# Designing an antibody Fv against ribosomal protein eL31

The target is large ribosomal subunit protein eL31 from a Thermoproteota archaeon.

Target sequence: MSEFRDTLGKDSDEGYLTLRLGRIVREKYPPKKRAARTVKLVEAEVRRRMRLDDEYVVRIDPELNELIWSRGAGNPPRLLRIYVKVDREEKVVNVGPSR

Starting antibody, numbered sequentially along each chain (H: marks heavy-chain residues, L: light-chain residues, and target residues have no prefix): VH: EVQLVESGGGLVQPGGSLRLSCAASGFTYSKYWMHWVRQAPGKGLEWVAVVIPRVGITNYADSVKGRFTISADTSKNTAYLQMNSLRAEDTAVYYCSRGNRKNGPTMVYWGQGTLVTVSS VL: DIQMTQSPSSLSASVGDRVTITCRASQDIGNRLAWYQQKPGKAPKLLIYSADKLESGVPSRFSGSRSGTDFTLTISSLQPEDFATYYCQQFDSAFLIYTFGQGTKVEIK

This is the structural model for those sequences.
């Protein structure tokens, strides 16, 4: 298996990011809420790592949302490898699955 | 001054198709989010679709997903709504509107609407 | 999807009355809520954006507030031109979904 390397930094317009959300989600939320909270945590973590102000819209690509929900509300992925694309003029960030 | 003019409404049979246009003036279309919002006679407002022209991102209300397509032609400063497989419940006045990028996409400017009637 | 429950569906009021209209979101939406006014035969007009910010050119008798997932539009002293239907509208930024409340018709008492 080739290594997945994060390439995204606060000044980058696009790149890859690995999010490890499994422990936090399982410790804080009942099973029925875990997938929904994982989506919220993805947005928050991208916003934090990119130092995005609150004017930015962080959109979750439908394919990524389907991945998070694919095993039901109670079993989101513990590890997410995402692709992030930032448009600084529109203040829009698109967050999709890594391919 | 900002103006939005809808056109293309009319009478169409169920299962038919219609294309609405929203011609914009007074602003650079590619810099703003554009919406379609509809209102059935005597009913409330229903958001239909959004396009973010610069990045090519779109989304749709569940009620029209798979049947309607929003698009933009920046060279003509015009947004479009292609409506396929029309149903009686799609009968409404259709407004286009321009979002306000600064504070989230609120709908600041609106056209006067174009009536679409779906009836046999 | 986020549901918006707007209340009341209608109300009757006199000129000078304080009018309050509420919207409740089914989940946390932050400040991503707007209020619109619509008069018969006209397009909607934006009154309030970001829950509590007054749009340019809108009279100061209009105000918005938020408490958790409850949002309020207040007209401090109703004027004759304020008889209209009012809508809240939320924005789900993660999925680019917009939802209007059902509307509140404000009528002359």
């Amino acid at each position: 298996m080739s290594e997945f390397r994060d390439t995204l930094g606060k000044d980058s317009d696009e790149g890859y990011l690995t999010l490890r959300l499994g422990r936090i989600v399982r410790e804080k939320y009942p099973p029925k809420k875990r997938a929904a909270r994982t989506v919220k945590l993805v947005e928050a973590e991208v916003r934090r790592r990119m130092r995005l102000d609150d004017e930015y819209v962080v959109r979750i690509d439908p394919e990524l949302n389907e991945l998070i929900w694919s095993r039901g509300a109670g079993n989101p992925p513990r590890l997410l490898r995402i692709y992030v694309k930032v448009d600084r003029e529109e203040k829009v960030v698109n967050v999709g699955p890594s391919r | 001054e900002v103006q939005l003019v809808e056109s293309g409404g009319g009478l169409v049979q169920p299962g038919g198709s219609l294309r609405l246009s929203c011609a914009a003036s007074g602003f650079t279309y590619s810099k703003y989010w554009m919406h379609w919002v509809r209102q059935a006679p005597g009913k409330g407002l229903e958001w239909v679709a959004v396009v973010i022209p610069r990045v090519g991102i779109t989304n749709y209300a569940d009620s029209v997903k798979g049947r309607f397509t929003i698009s933009a032609d920046t060279s003509k400063n015009t947004a479009y709504l292609q409506m396929n497989s029309l149903r009686a419940e799609d009968t409404a006045v259709y407004y286009c509107s321009r979002g306000n990028r600064k504070n989230g996409p609120t709908m600041v400017y609106w056209g006067q609407g174009t009536l679409v009637t779906v009836s046999s | 999807d986020i549901q918006m429950t707007q209340s009341p569906s209608s109300l009757s009021a006199s000129v000078g009355d304080r009018v309050t209209i509420t919207c409740r979101a089914s989940q946390d939406i932050g400040n991503r809520l707007a209020w619109y006014q619509q008069k018969p035969g006209k397009a909607p007009k934006l009154l309030i954006y970001s829950a509590d910010k007054l749009e340019s050119g809108v009279p100061s008798r209009f105000s918005g507030s938020r408490s958790g997932t409850d949002f309020t539009l207040t007209i401090s002293s109703l004027q004759p031109e304020d008889f209209a239907t009012y809508y809240c509208q939320q924005f789900d930024s993660a999925f680019l979904i917009y939802t209007f409340g059902q509307g509140t018709k404000v009528e002359i008492k």

Every structure and every effect on binding described here is a computer prediction, not a measurement.

## 1. L:Ser93 and L:Phe95

The first candidate changes light-chain serine 93 to tyrosine and phenylalanine 95 to leucine, both in CDR-L3. It scores far below the starting design, which remains the parent, the design that each new candidate is built on and compared with.

In the parent, L:Ser93 grazes Glu43 and the target strand from Val57 to Arg59, while L:Phe95 rests against Val39, Ile60 and Asn65. The candidate has no reliable docked structure. Tyrosine may crowd the strand, or leucine may cover too little of that largely hydrophobic patch; the pair cannot tell us which.

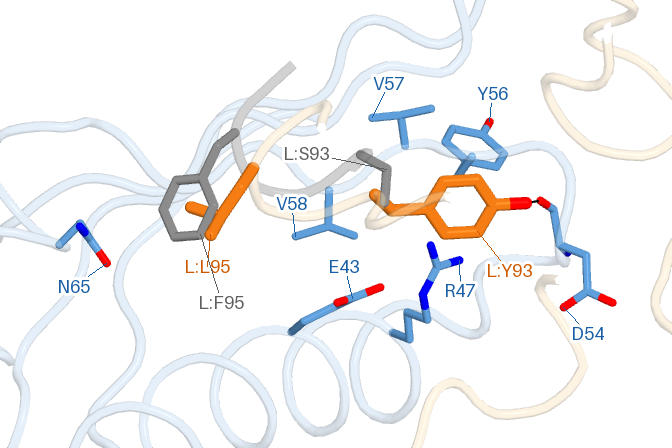
L:Ser93 to tyrosine and L:Phe95 to leucine near target Glu43, Val57, Val58 and Asn65, with old side chains gray, new ones orange and target residues blue. Each close-up shows one of several predicted models, with close polar atoms joined by dashes; the discussion ignores those that don't recur across predictions.

## 2. L:Ala94

Changing light-chain alanine 94 to glycine is predicted to be deleterious.

The backbone of L:Ala94 hydrogen-bonds to the backbone of Ile60. Glycine could make the same bond, yet the candidate cannot be placed on the target with confidence. One plausible reason is that its extra flexibility unsettles the loop that presents this backbone.

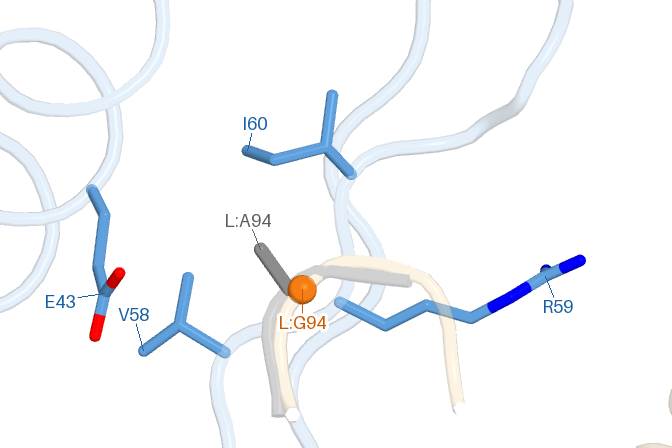
L:Ala94 to glycine beside target Val58, Arg59 and Ile60.

## 3. H:Arg54

With heavy-chain arginine 54 changed to serine, predicted affinity is much lower.

This CDR-H2 arginine lies against an acidic cluster of Asp87, Glu89 and Glu90, forming salt bridges with Asp87 and Glu89. Serine has neither the charge nor the reach to replace it, which probably explains why no dependable complex emerges.

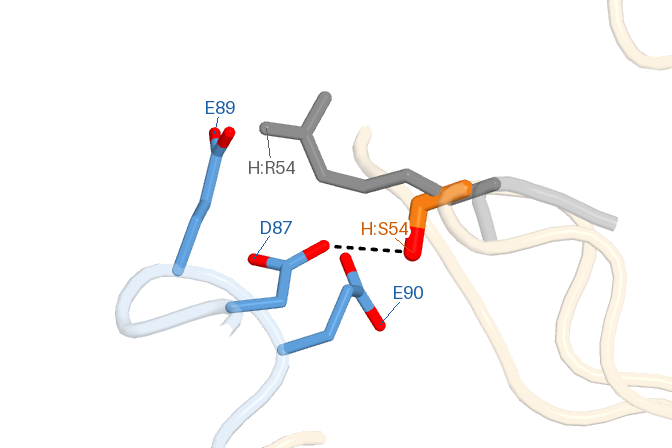
H:Arg54 to serine, with target Asp87, Glu89 and Glu90.

## 4. L:Phe91 and L:Phe95

Light-chain phenylalanine 91 changes to isoleucine, and phenylalanine 95 to glycine. The candidate is predicted to bind far more weakly.

The parent's rings cover separate spots: L:Phe91 sits on Val57, and L:Phe95 on the patch around Val39 and Ile60. Without them the docking is uncertain. Lost hydrophobic contact is a likely cause, though neither change is tested alone.

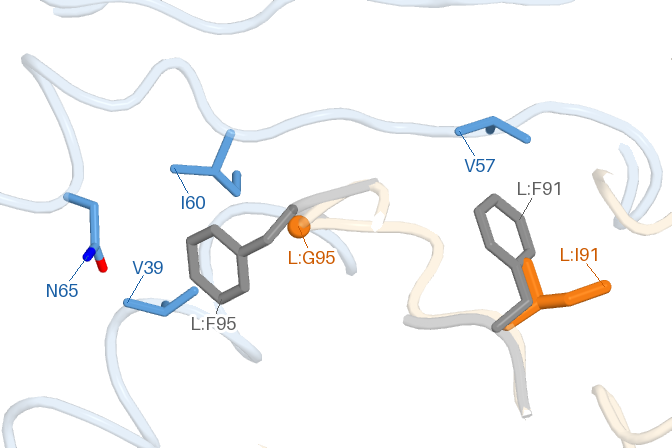
L:Phe91 to isoleucine and L:Phe95 to glycine, overlaid on the parent's pose with target Val39, Val57, Ile60 and Asn65.

## 5. H:Ile57

Heavy-chain isoleucine 57 to arginine, in CDR-H2, scores far below the parent.

The isoleucine leans on the target's Arg59, whose long side chain offers some nonpolar surface. An arginine here would bring positive charge up against positive charge. Repulsion is a reasonable inference, although the candidate gives no trustworthy structure to check.

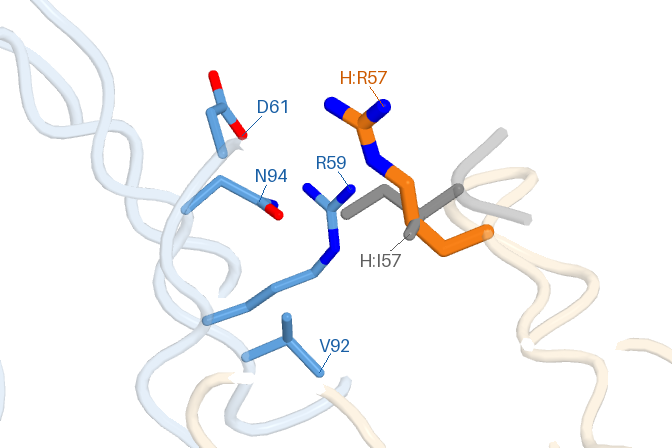
H:Ile57 to arginine near target Arg59, Asp61, Val92 and Asn94.

## 6. H:Ser30 and H:Asn103

This candidate changes heavy-chain serine 30 to glycine in CDR-H1 and asparagine 103 to arginine in CDR-H3. Predicted binding is stronger, and it becomes the parent.

The contacts do not explain the gain. H:Ser30 only brushes Glu90, and the glycine, like both the old and new residues at H:103, makes no consistent contact. Added positive charge may suit the acidic surface nearby, but either change could be responsible.

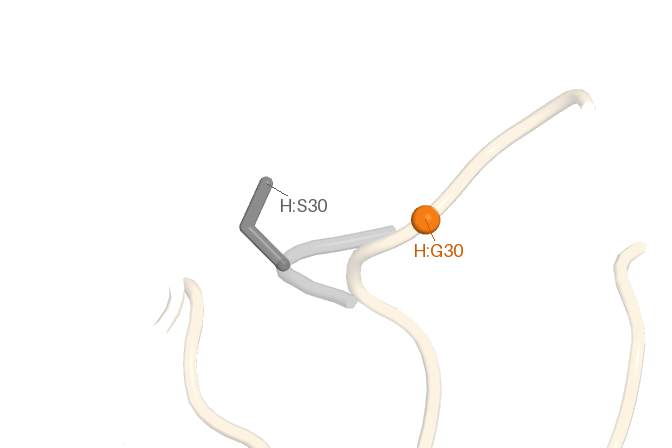
H:Ser30 to glycine, with the earlier binder overlaid on the new pose and no target residue close enough to draw.

## 7. L:Asp28

Changing light-chain aspartate 28 to histidine is predicted to be neutral, so the parent stays.

Both side chains make only glancing contact with Lys40, suggesting that this CDR-L1 position is peripheral and its negative charge matters little. L:Phe95 also slips off Ile60, at no evident cost.

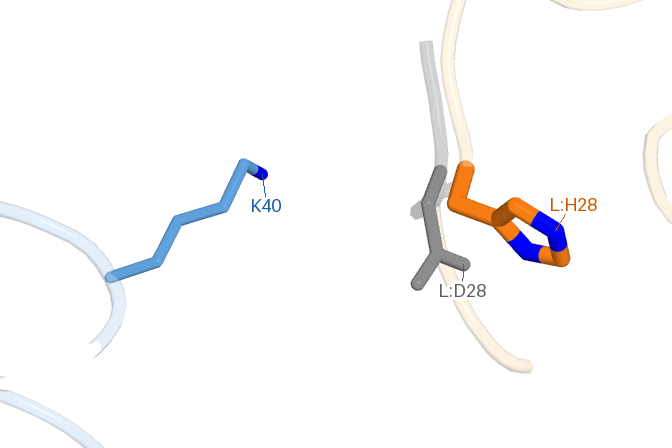
L:Asp28 to histidine next to target Lys40.

## 8. L:Ser93

When light-chain serine 93 becomes isoleucine, predicted binding is much weaker.

Serine's light touch on Glu43 and the Val57 strand gives way to a complex with no well-defined arrangement. This time the position changes alone. Together with candidate 1, the result suggests that there is little room for a large side chain, however sparse the serine's contacts look.

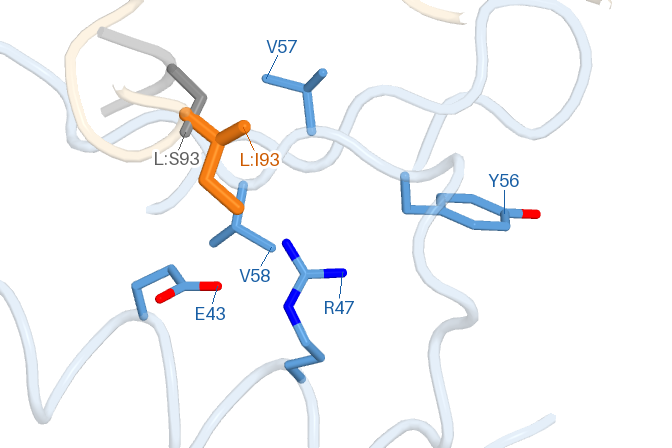
L:Ser93 to isoleucine among target Glu43, Arg47, Tyr56, Val57 and Val58.

## 9. H:Arg54

For heavy-chain arginine 54 to tyrosine, predicted affinity is far lower.

Tyrosine is large and can donate a hydrogen bond, but it cannot reproduce the salt bridges to Asp87 and Glu89. As with serine, no convincing pose is found. Both results point to charge as something the acidic cluster needs and bulk cannot replace.

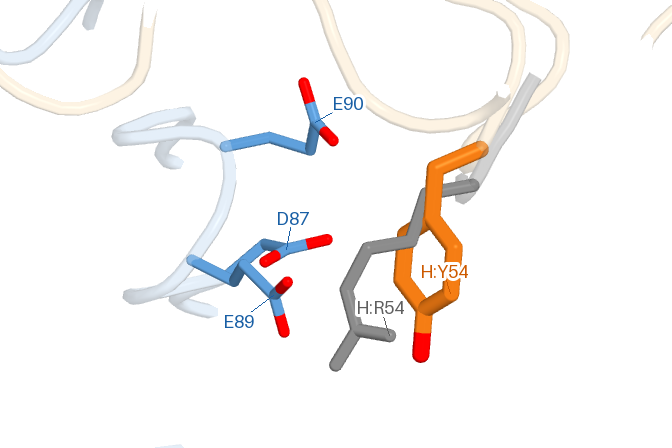
H:Arg54 to tyrosine, with target Asp87, Glu89 and Glu90.

## 10. H:Pro105

Heavy-chain proline 105 to tyrosine, in CDR-H3, is predicted to be beneficial and is carried forward.

Proline already touches Val57. Tyrosine keeps that contact and adds a hydrogen bond to the backbone of Glu55, a good match for a hydrophobic spot with a polar edge. Nearby, H:Arg101 gains a salt bridge to Glu55 and L:Ser93 settles against Val57, so the benefit may be spread across the site.

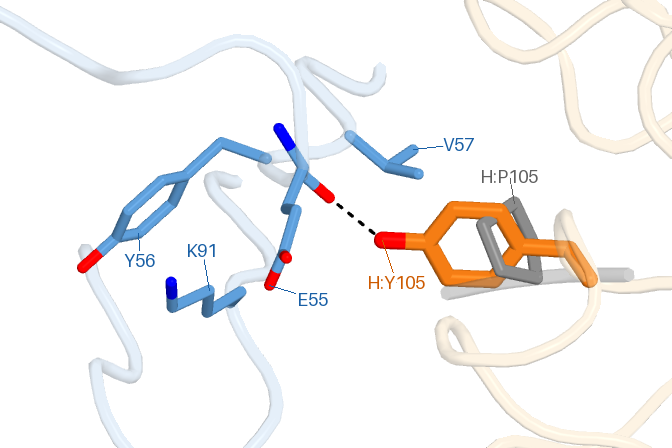
H:Pro105 to tyrosine beside target Glu55, Tyr56, Val57 and Lys91.

## 11. H:Arg54 and L:Ser93

Heavy-chain arginine 54 changes to lysine, and light-chain serine 93 to threonine. The candidate is predicted to bind more weakly than its parent.

Lysine keeps the salt bridges to Asp87 and Glu89 but no longer packs against Glu89, and H:Arg101 loses its hydrogen bond to that residue's backbone. Threonine touches Val57 just as serine does. These conservative changes cost less than the earlier ones at either position. Arginine's broad, flat tip may fit better, or threonine's extra methyl may be unwelcome; the two effects cannot be separated.

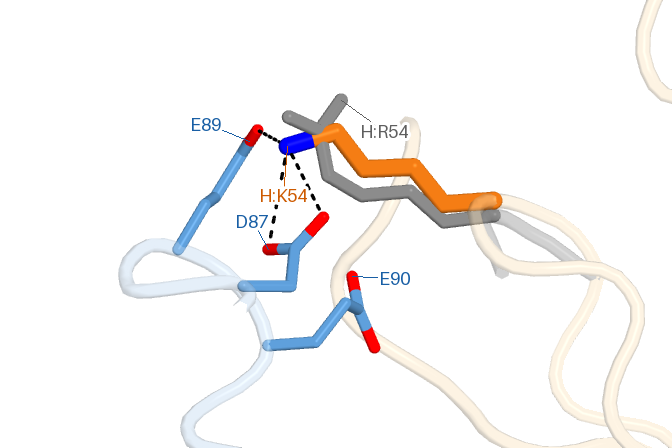
H:Arg54 to lysine, with target Asp87, Glu89 and Glu90.

## 12. H:Arg101 and L:Ala94

Here heavy-chain arginine 101 becomes glutamate and light-chain alanine 94 becomes phenylalanine. The pair scores far below the parent.

H:Arg101, though close to the positive Lys91, pairs with Glu55 and hydrogen-bonds to the Glu89 backbone. Glutamate would put a negative charge among those acids. Phenylalanine, meanwhile, could push L:94 away from its backbone partner Ile60. Either might account for the lack of a credible docked structure.

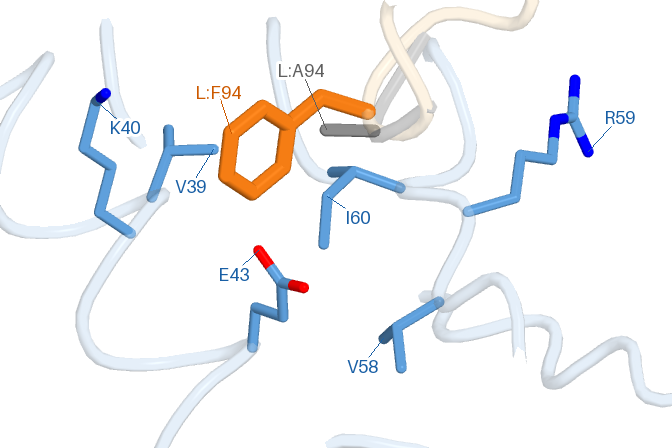
L:Ala94 to phenylalanine near target Val39, Lys40, Glu43 and Ile60.

## 13. H:Arg101 and L:Ile97

With heavy-chain arginine 101 changed to lysine and light-chain isoleucine 97 to threonine, predicted affinity is lower.

Lysine preserves the charge but holds none of the arginine's contacts with Glu55, Glu89 or Lys91, perhaps because it is shorter and has fewer hydrogen-bond donors. L:97 makes no lasting target contact before or after, though an indirect effect on CDR-L3 remains possible.

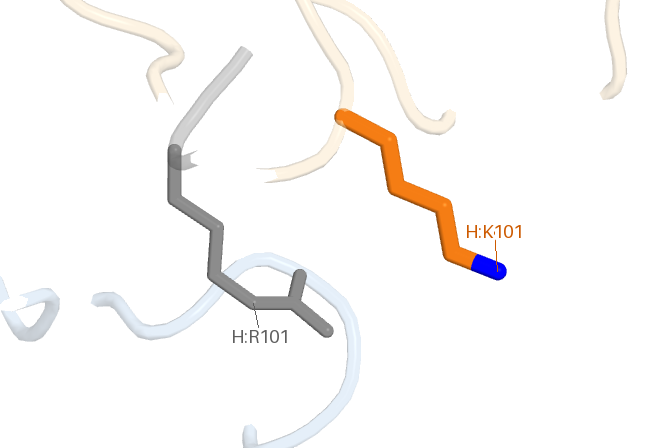
H:Arg101 to lysine, with the earlier binder overlaid on the new pose and no target residue near enough to show.

## 14. H:Thr106

Changing heavy-chain threonine 106 to leucine gives a candidate that is predicted to bind more tightly. It takes over as the parent.

Neither side chain at this CDR-H3 position engages the target, but contacts shift elsewhere. H:Val55 now meets Val92, H:Lys102 lies against Glu55, and H:Trp33 trades its hydrogen bond with the Glu90 side chain for one with the backbone. H:Arg101 gives up its Glu55 salt bridge but also moves away from Lys91. Leucine may be acting indirectly, by altering how the loop sits.

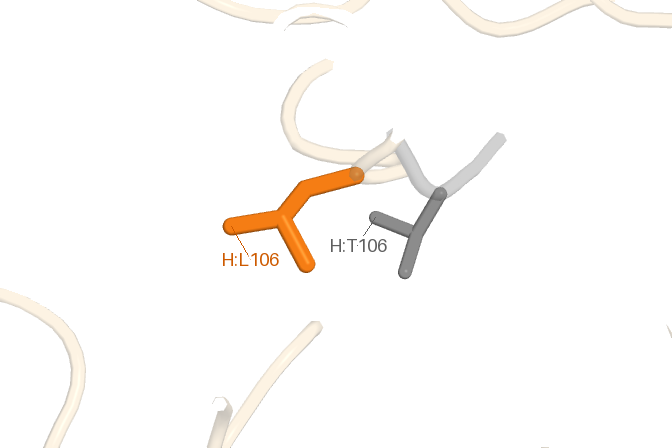
H:Thr106 to leucine, with no target residue close enough to draw.

## 15. H:Tyr29

Heavy-chain tyrosine 29 to leucine scores below the parent.

This CDR-H1 position has no persistent target contact in either form. Even so, H:Ile52 and H:Val55 both lose Val92, and H:Trp33 returns to the Glu90 side chain. A new salt bridge from H:Arg101 to Glu90 apparently does not compensate. The tyrosine may support the heavy-chain loops from within.

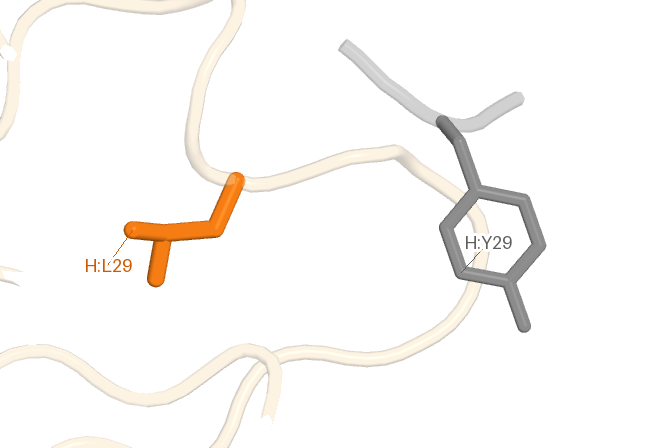
H:Tyr29 to leucine, with the earlier binder overlaid on the new pose and no target residue in drawing range.

## 16. H:Asn100

Predicted binding is essentially unchanged when heavy-chain asparagine 100 becomes glycine, and the change is not kept.

Neither residue holds a contact with the target from this spot in CDR-H3. H:Trp33 loses its bond to the Glu90 backbone and H:Val55 leaves Val92, which cautions against crediting those contacts alone for the gain in candidate 14.

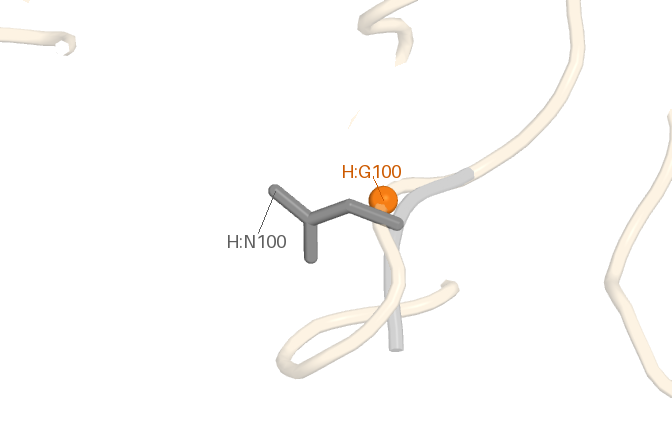
H:Asn100 to glycine, with no target residue near enough to show.

## 17. H:Tyr29 and H:Gly30

Heavy-chain tyrosine 29 changes to leucine, and glycine 30 changes back to serine. Predicted affinity is lower than the parent's.

Both positions stay clear of the target. As in candidate 15, H:Ile52 and H:Val55 lose Val92 and H:Trp33 switches to the Glu90 side chain, while this time L:Arg32 gains a hydrogen bond to the Asp54 backbone. The leucine alone is already predicted to be deleterious, so little can be concluded about the serine.

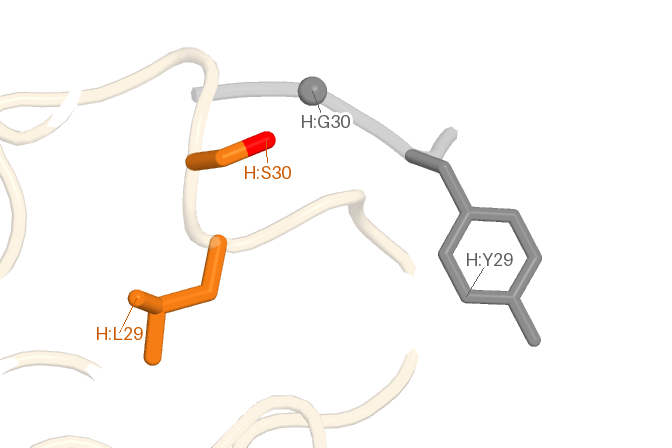
H:Tyr29 to leucine and H:Gly30 to serine, with the earlier binder overlaid on the new pose and no target residue close enough to draw.

## The final design

Candidate 14 is the best overall, scoring far above the start with a confidently modelled interface. It carries four heavy-chain changes: serine 30 to glycine, asparagine 103 to arginine, proline 105 to tyrosine and threonine 106 to leucine.

Final sequence: VH: EVQLVESGGGLVQPGGSLRLSCAASGFTYGKYWMHWVRQAPGKGLEWVAVVIPRVGITNYADSVKGRFTISADTSKNTAYLQMNSLRAEDTAVYYCSRGNRKRGYLMVYWGQGTLVTVSS VL: DIQMTQSPSSLSASVGDRVTITCRASQDIGNRLAWYQQKPGKAPKLLIYSADKLESGVPSRFSGSRSGTDFTLTISSLQPEDFATYYCQQFDSAFLIYTFGQGTKVEIK

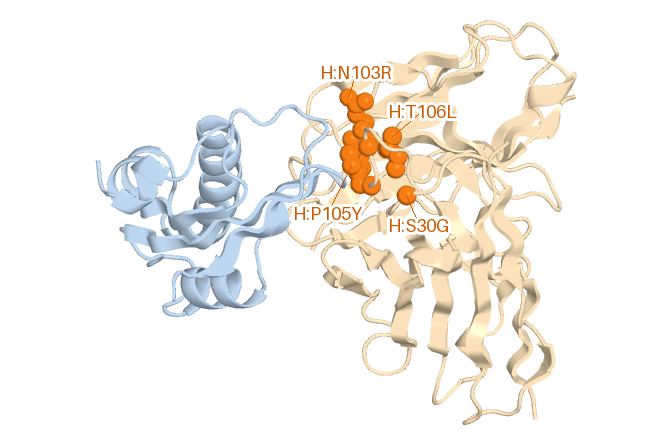
The whole final complex, with the target pale blue, the binder pale orange and side chains that differ from the start as orange spheres.

## What eL31 wants from a binder

The predictions favor positive charge facing the target's acidic patches. H:54 should reach Asp87 and Glu89, preferably with arginine. In the final model H:Arg103 forms a salt bridge with Asp54 and joins H:Lys102 against Glu55. Arginine is also the safer choice at H:101, although its contacts vary between models and it is never changed alone.

Along the strand from Val57 to Ile60, the favored designs combine aromatic cover with a close backbone fit. H:Trp33, H:Tyr105 and L:Phe91 surround Val57, and L:Phe95 covers Val39, Ile60 and Asn65. Small residues suit the tight stretch of CDR-L3: serine at L:93, and alanine at L:94 for the backbone bond to Ile60. Aliphatic side chains complete the surface, with H:Ile52 and H:Val55 on Val92, and H:Ile57 and L:Leu96 on Arg59. Behind the interface, the predictions prefer tyrosine at H:29 and leucine at H:106.

They argue against removing the charge at H:54, placing arginine opposite Arg59, adding bulk at L:93, putting glycine at L:94, or stripping the aromatic rings from CDR-L3.